Student: What is the target, and where does the antibody sit?

Tutor: It is EthD, an ethyl tert-butyl ether degradation protein from Helotiales. The site spans a helical stretch, neighboring strands and a loop. Every structure and outcome here is computed, and none is measured.

Student: The target sequence is: MASQEIVVTLLYPATEKFDMNYYLTSHMATVEKQFTPTGLTKWQVVKAAPDTGYSTVCHLWFKSKEAADECFASAGNIMADIPNYTDVKPVTIGGQVVGGN

The starting Fv, numbered sequentially along each chain, is: VH: EVQLQESGPSLVKPSQTLSLTCSVTGDSITFDYWSWIRKFPGNKLEYMGYILFAGMNRYHPSLKSRISITRDTSKNQYYLQLNSVTTEDTATYYCARDFSDYWGQGTSVTVSS VL: DIVLTQSPATLSVTPGDSVSLSCRASQSVDDFLHWYQQKSHESPRLLIKYANQRQSGIPSRFSGSGSGTDFTLSINSVETEDFGMYFCQQSGKFPYTFGGGTKLEIK

A model of the two together, with the target as the first chain:
């Protein structure tokens, strides 16, 4: 399945301070509300396995790079919310989806 | 504490390239919005653009053909290049981490023969 | 581009007066509107973010209100340290834009 679709993945380094309930019910609700009209197609949050160096991983699918760029051009409030659920900044990677089911 | 400091030439000739450096301490430049903003004579502010994670740079449309914002994460520095300057590019240039209260002190740049 | 129109351009007041500064956007920016103070020879200082969220360290006499297209910065009982330029900025749609500023000066 080749597409223009891209994924942005945020990996939160392991920390004792990550409020998963707030993250899922408040933070991601805001992300979904704000990004879906502009091209977010899917999000997924993963509780990382122990000893990986990370505690939480978020995947965001966008219909295109242009859609992702536009979403993040107005995401200052979303990124400013991070201290409300954790004391770390995520490692962030992104790229084009080049296969899948 | 996050600190930003601009550095670069104070005088540039028309048609040359203006190159500025923002040195950042107290935070990594790999995640947040790292921007360049300039203030013209007469107190007009212009948001020039930002560099963000995952290659998500945005530039003001009026500058898009001649602006570049890049970074060197090993030095924790990010850079402005503005090509083909004219006297209309005379301004005080600021680097900033957006939507927080962290701005550089500003550097005055004059474009003149 | 979203145009931000600030009014008045200049506001002359006596310390102790209460004042309101207006910022009007040419189209909705929801609550993505920020207020800065800039004194002579200083960098801008963020006062209010997202229409009404006062930054840490900013005196409680500063407050912001509004949403959509009409925004207000209020200063209750102006102090001598408050004189200077005030700018609004929107971050709802790129390119981000600034208003033309309001100069707050002593009467």
């Amino acid at each position: 399945m080749a597409s223009q679709e891209i994924v942005v993945t945020l990996l939160y380094p392991a920390t004792e301070k990550f409020d998963m309930n707030y993250y899922l019910t408040s933070h991601m609700a805001t992300v979904e509300k704000q990004f879906t009209p502009t091209g977010l197609t899917k999000w997924q949050v993963v509780k990382a396995a122990p000893d990986t160096g990370y505690s939480t991983v978020c995947h965001l699918w966008f219909k295109s790079k242009e859609a992702a760029d536009e979403c993040f051009a107005s995401a200052g409030n979303i990124m400013a919310d991070i201290p409300n659920y954790t004391d770390v900044k995520p490692v962030t990677i992104g790229g084009q989806v080049v296969g899948g089911n | 504490e996050v600190q930003l400091q601009e550095s670069g030439p104070s005088l540039v000739k028309p048609s040359q390239t203006l190159s500025l450096t923002c040195s950042v301490t107290g935070d990594s430049i790999t995640f947040d919005y790292w921007s360049w903003i300039r203030k013209f004579p007469g107190n007009k502010l212009e948001y020039m653009g930002y560099i963000l994670f995952a290659g998500m740079n945005r530039y003001h449309p009026s500058l898009k053909s001649r602006i570049s914002i890049t970074r060197d994460t090993s030095k924790n520095q990010y850079y402005l290049q503005l090509n083909s300057v004219t006297t209309e590019d005379t301004a005080t240039y600021y680097c900033a981490r957006d939507f927080s209260d962290y701005w550089g002190q500003g550097t005055s740049v004059t474009v003149s023969s | 581009d979203i145009v931000l129109t600030q009014s008045p351009a200049t506001l002359s007041v006596t310390p102790g007066d209460s004042v309101s500064l207006s910022c009007r956007a040419s189209q909705s920016v929801d609550d993505f509107l920020h207020w800065y103070q800039q004194k002579s020879h200083e960098s801008p200082r963020l006062l209010i973010k997202y229409a009404n969220q006062r930054q840490s360290g900013i005196p409680s006499r500063f407050s912001g209100s509004g949403s959509g297209t009409d925004f207000t910065l209020s200063i209750n009982s102006v102090e001598t340290e408050d004189f200077g330029m005030y700018f609004c900025q929107q971050s709802g749609k790129f390119p981000y834009t600034f208003g033309g500023g309001t100069k707050l000066e002593i009467k």

Binder residues carry VH or VL; the rest are the target's. The reference is the best design so far, initially this one.

The first round is VH Y50->G/F99->I. The tyrosine grazes D69, F72 and A73, and the phenylalanine rests on G76. Does the Fv bind more or less avidly?

Tutor: Far less avidly, the prediction suggests. No reliable pose emerges, and neither mutation can be blamed separately.

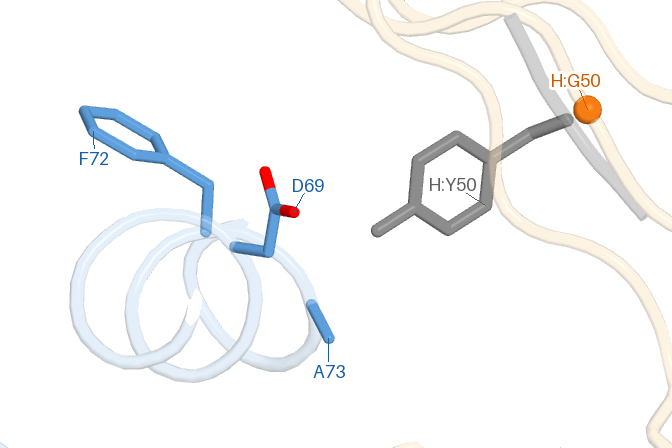
VH Y50->G is overlaid on the reference pose, with the old side chain gray, the new residue orange, and target D69, F72 and A73 blue. Dashes in these pictures mark polar contacts in a single prediction; the text follows the consensus of the predictions, so the two can differ.

Student: VH Y50->F/R97->W changes the same tyrosine and an arginine near the similarly charged K89. Is it an upgrade?

Tutor: No, a large predicted downgrade, without a dependable pose. Whatever removing that charge offers, this pair shows no benefit.

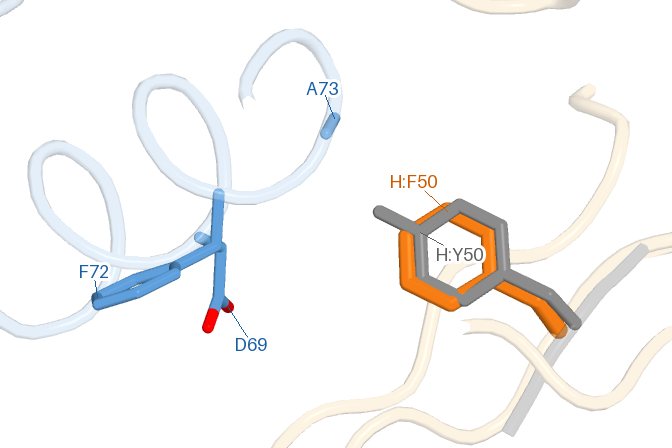
VH Y50->F is shown beside target D69, F72 and A73.

Student: VH F31 lies against M79, I82, K89 and P90. Is binding gained or reduced with VH F31->L/R97->H?

Tutor: Sharply reduced, as modelled. The placement is too uncertain for contacts to explain why.

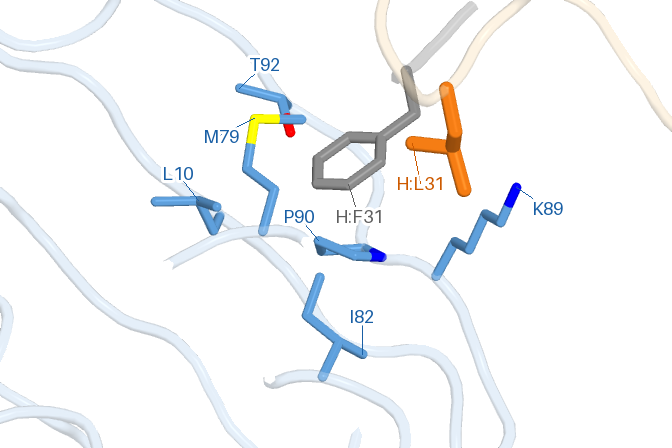
VH F31->L is overlaid on the reference pose among target L10, M79, I82, K89, P90 and T92.

Student: VH M56 touches F72, while VH S100 has no stable contact. After VH M56->F/S100->D, is binding tighter or weaker?

Tutor: Tighter, by prediction, so both mutations enter the reference. VH F56 reaches I6, V8, K65, A68 and D69 as well as F72, and VH Y33 gains packing and a backbone hydrogen bond at G76. VH D100 still lacks a partner. The ring probably helps by covering more surface, though the pair doesn't isolate it.

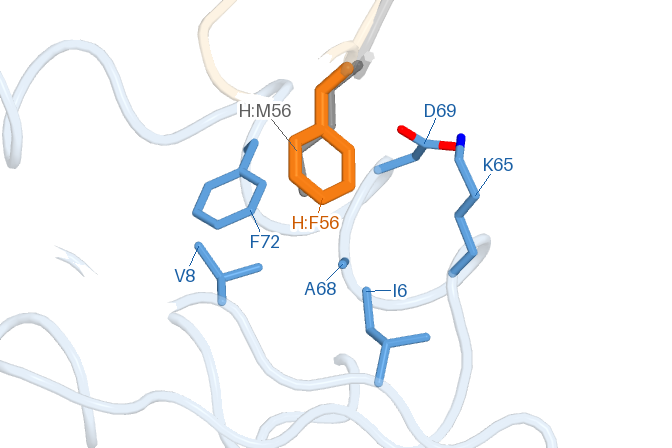
VH M56->F is shown among target I6, V8, K65, A68, D69 and F72.

Student: VL G92 brushes S74, and VL Y96 rests on A73 and hydrogen-bonds to its backbone. Does VL G92->F/Y96->G improve on the reference?

Tutor: No, it's a steep computed downgrade. VL F92 only skims S74, VL G96 loses A73, and VH Y33 loses its bonds to the A75 and G76 backbone. Removing the tyrosine plausibly loosens the hold on this helix, but either mutation could contribute.

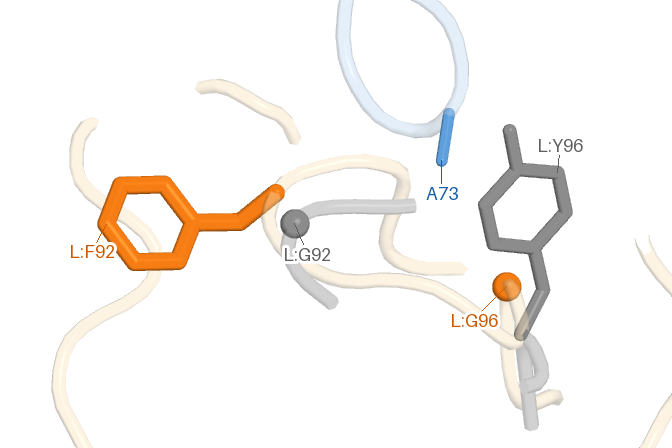
VL G92->F/Y96->G is shown with target A73.

Student: VH A54 just reaches T92, I93 and G94. Is binding gained or reduced with VH A54->L?

Tutor: Gained, in the prediction, and the leucine is carried forward. It settles against V8, T92 and I93, probably filling space over the strands that alanine leaves open. VH R58 also gains a salt bridge to D69, although VH Y33 loses its G76 hydrogen bond and VL Y96 its A73 packing.

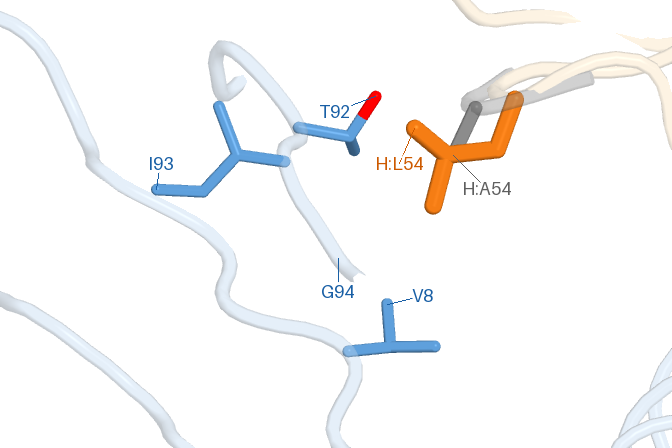
VH A54->L is shown with target V8, T92, I93 and G94.

Student: VH T30 has no lasting contact, and VL S91 grazes A73 and S74. With VH T30->I/VL S91->T, does the Fv bind more or less avidly?

Tutor: Much less avidly, as computed. VH I30 finds no partner, VL T91 brushes A80, and VH Y33 stops packing against G76. These small changes don't explain so large a drop.

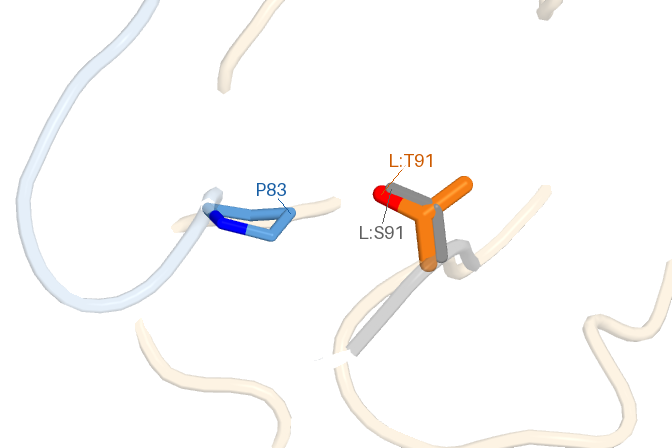
VL S91->T is shown near target P83, with the earlier binder overlaid on the new pose.

Student: Is VL S91->P, at that same lightly touching serine, an upgrade?

Tutor: No, a predicted sideways move, so serine stays. Proline makes no stable contact, and VH Y33 loses packing at A75 and G76, apparently at little cost.

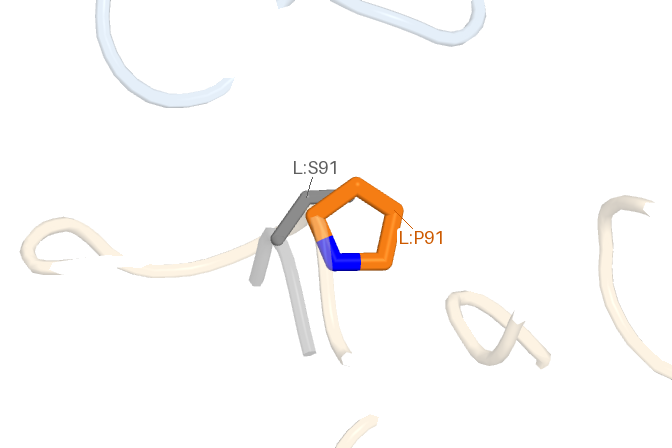
VL S91->P is shown with no target residue close enough to draw.

Student: In the reference, VH F31 sits among L10, M79, I82, K89, P90 and T92. Is binding gained or reduced with VH F31->L alone?

Tutor: Greatly reduced, by prediction, with no trustworthy pose. Leucine is hydrophobic too, so the ring's size and shape probably matter. This mutation could account for the third round's loss by itself.

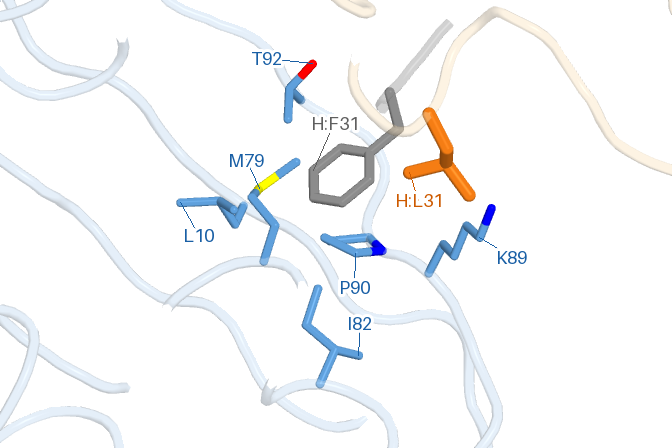
VH F31->L is overlaid on the reference pose beside target L10, M79, I82, K89, P90 and T92.

Student: VL Y50 leans on N77 and hydrogen-bonds to the backbone of G76 and N77. After VL Y50->M, is binding stronger or weaker?

Tutor: Apparently neither; predicted binding is about level, and the reference stands. Methionine keeps the N77 packing without those bonds, which suggests they are dispensable. VL Y96 also regains packing against A73.

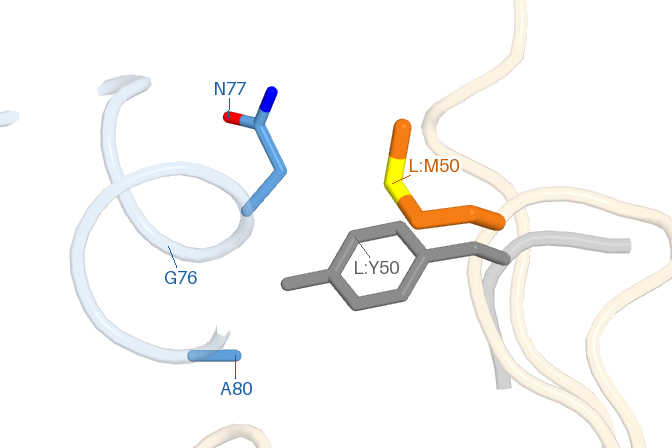
VL Y50->M is shown with target G76, N77 and A80.

Student: VH Y33 contacts F72, A75, G76 and M79, hydrogen-bonding to the F72 and A75 backbone. Is VH Y33->L an upgrade?

Tutor: No, a severe modelled downgrade, leaving the placement uncertain. Tyrosine offers a ring for packing and a hydroxyl for the backbone, and leucine probably cannot replace that combination.

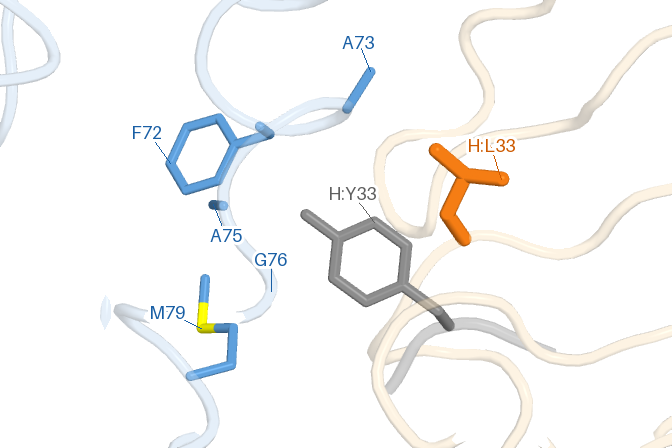
VH Y33->L is shown among target F72, A73, A75, G76 and M79.

Student: VH F56 now covers A68, D69 and F72. Does VH F56->I raise or reduce binding?

Tutor: It reduces predicted binding. Isoleucine touches only F72, as methionine does, and VH R58 loses its D69 salt bridge. The broad ring seems to span this patch better than either flexible or branched chains, supporting its role in the fourth round.

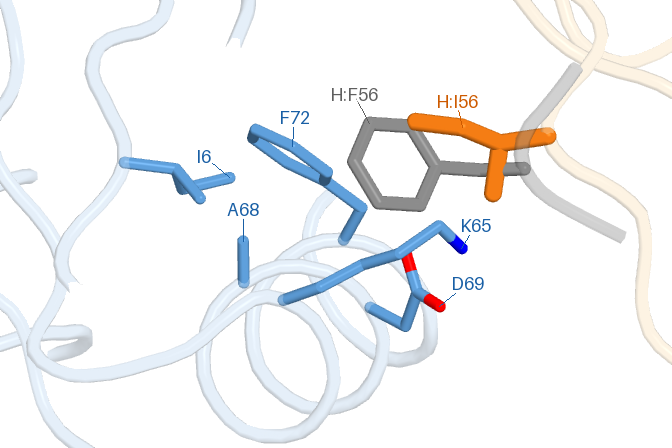
VH F56->I is shown with target I6, K65, A68, D69 and F72.

Student: VL Y50->R replaces the tyrosine bonded to G76 and N77. Does the Fv bind more or less avidly?

Tutor: Less avidly, the prediction suggests. Arginine keeps only the N77 packing, and VH Y33 loses packing at A75 and G76. Since methionine gives up the same bonds harmlessly, the charge may be the problem.

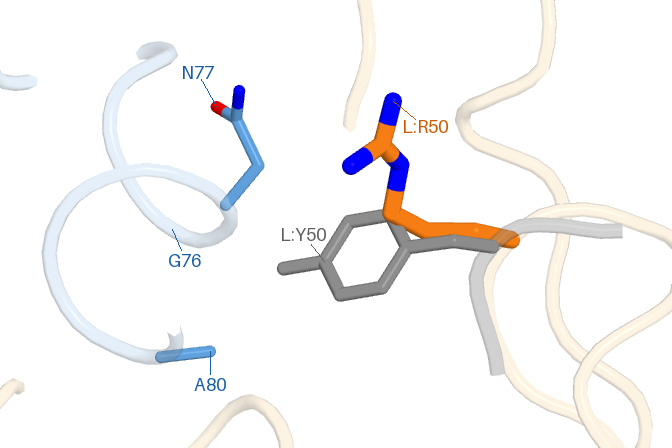
VL Y50->R is shown beside target G76, N77 and A80.

Student: VH F53 presses against F72, M79 and T92. Is VH F53->G a step up?

Tutor: No, a long step down in computed binding. Glycine holds none of those contacts, while VH F31 loses T92 and VH L54 loses V8. New contacts from VH R58 and VL Y96 don't compensate. The ring likely supports its neighbors as well as covering the target.

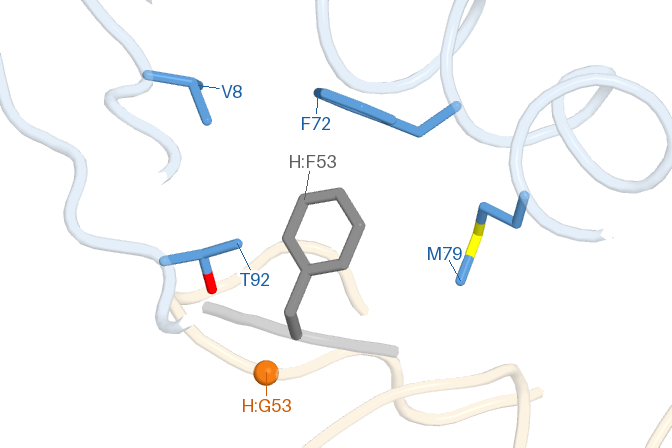
VH F53->G is shown with target V8, F72, M79 and T92.

Student: Is binding gained or reduced with VL S91->A, at the serine skimming A73 and S74?

Tutor: Neither; it's essentially unchanged as modelled, and serine remains. Alanine just brushes S74. With proline also tolerated, the serine hydroxyl seems unimportant.

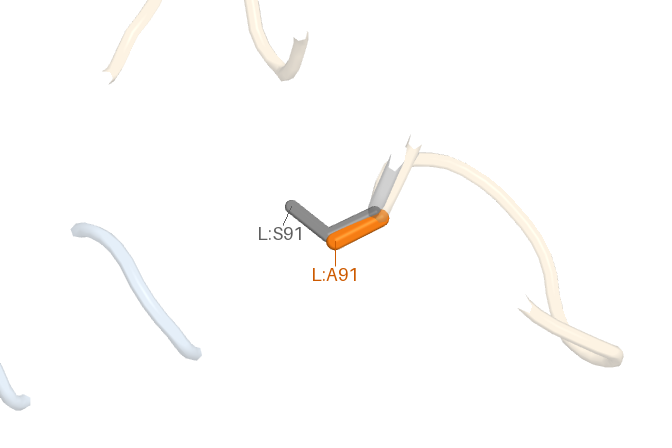
VL S91->A is shown with no target residue within drawing range.

Student: VH L54 lies against V8, T92 and I93. After VH L54->G, is the grip tighter or looser?

Tutor: Far looser, by prediction. Those contacts vanish, the pose shifts, and VH R58 loses its salt bridges to D69 and E70. Leucine beats both alanine and glycine, suggesting that nonpolar bulk here anchors the Fv.

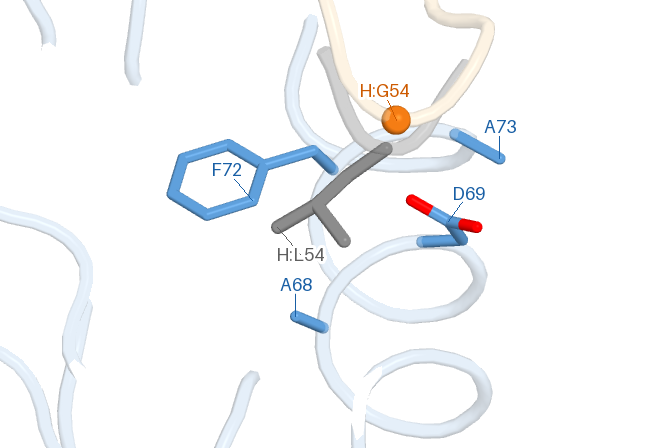
VH L54->G is shown with target A68, D69, F72 and A73, with the earlier binder overlaid on the new pose.

Student: VH D32 forms a salt bridge with K89. Is VH D32->W an upgrade?

Tutor: No, a major predicted downgrade, with no convincing pose. Lost charge pairing, added bulk or both could be responsible.

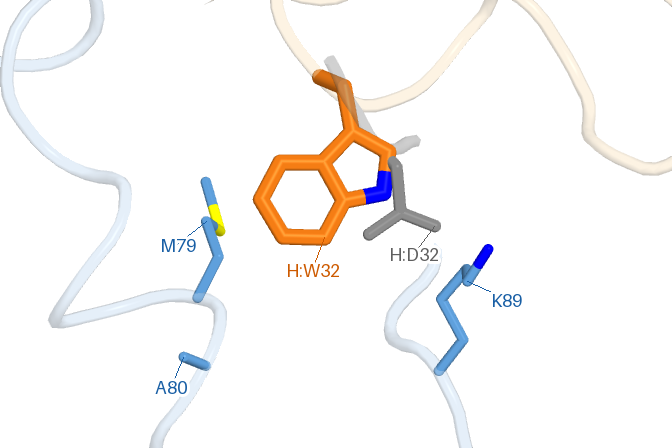
VH D32->W is shown near target M79, A80 and K89.

Student: VL Y50->F removes the hydroxyl from the tyrosine bonded to G76 and N77. Is binding gained or reduced?

Tutor: Gained, as computed, and this becomes the reference. The ring lies against G76, N77 and A80, though VH Y33 loses its G76 packing. With methionine level and arginine worse, this spot seems to reward nonpolar aromatic packing over hydrogen bonding.

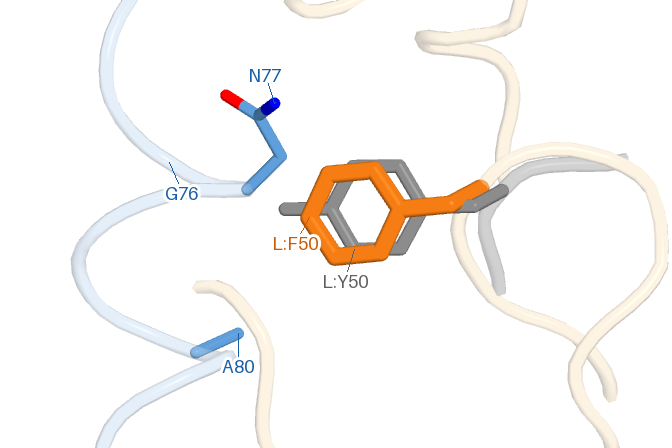
VL Y50->F is shown with target G76, N77 and A80.

Student: Which design is best overall?

Tutor: The one carrying VH A54->L/M56->F/S100->D and VL Y50->F. It is predicted to bind far better than the start, with a confidently modelled interface. Its sequence is: VH: EVQLQESGPSLVKPSQTLSLTCSVTGDSITFDYWSWIRKFPGNKLEYMGYILFLGFNRYHPSLKSRISITRDTSKNQYYLQLNSVTTEDTATYYCARDFDDYWGQGTSVTVSS VL: DIVLTQSPATLSVTPGDSVSLSCRASQSVDDFLHWYQQKSHESPRLLIKFANQRQSGIPSRFSGSGSGTDFTLSINSVETEDFGMYFCQQSGKFPYTFGGGTKLEIK

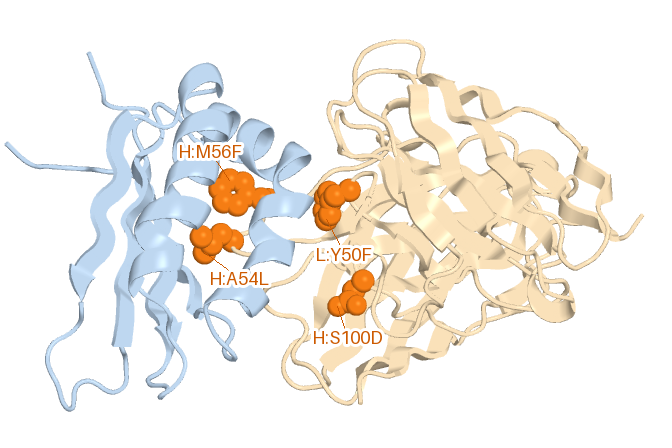
The whole final complex shows the target in pale blue and the binder in pale orange, with side chains that differ from the start as orange spheres.

Student: So what does this target want from a binder?

Tutor: The predictions favor aromatic cover around F72 and M79, supplied by VH F31, VH Y33 and VH F53, with the tyrosine also bonding to the backbone. They favor extending that cover with leucine at VH 54 over the strands, phenylalanine at VH 56 beside A68 and D69, and phenylalanine at VL 50 against G76, N77 and A80.

Around this core, the best model pairs VH D27 and VH D32 with K89, VH R58 with D69 and E70, and VL Y96 with the A73 backbone. VL 91 tolerates alanine or proline without benefit.

The predictions argue against shrinking the core side chains, putting tryptophan at VH 32 or placing arginine at VL 50. Keeping VH Y50, VH R97, VH F99 and VL Y96 is prudent, but they change only in paired mutations, so their individual importance remains uncertain.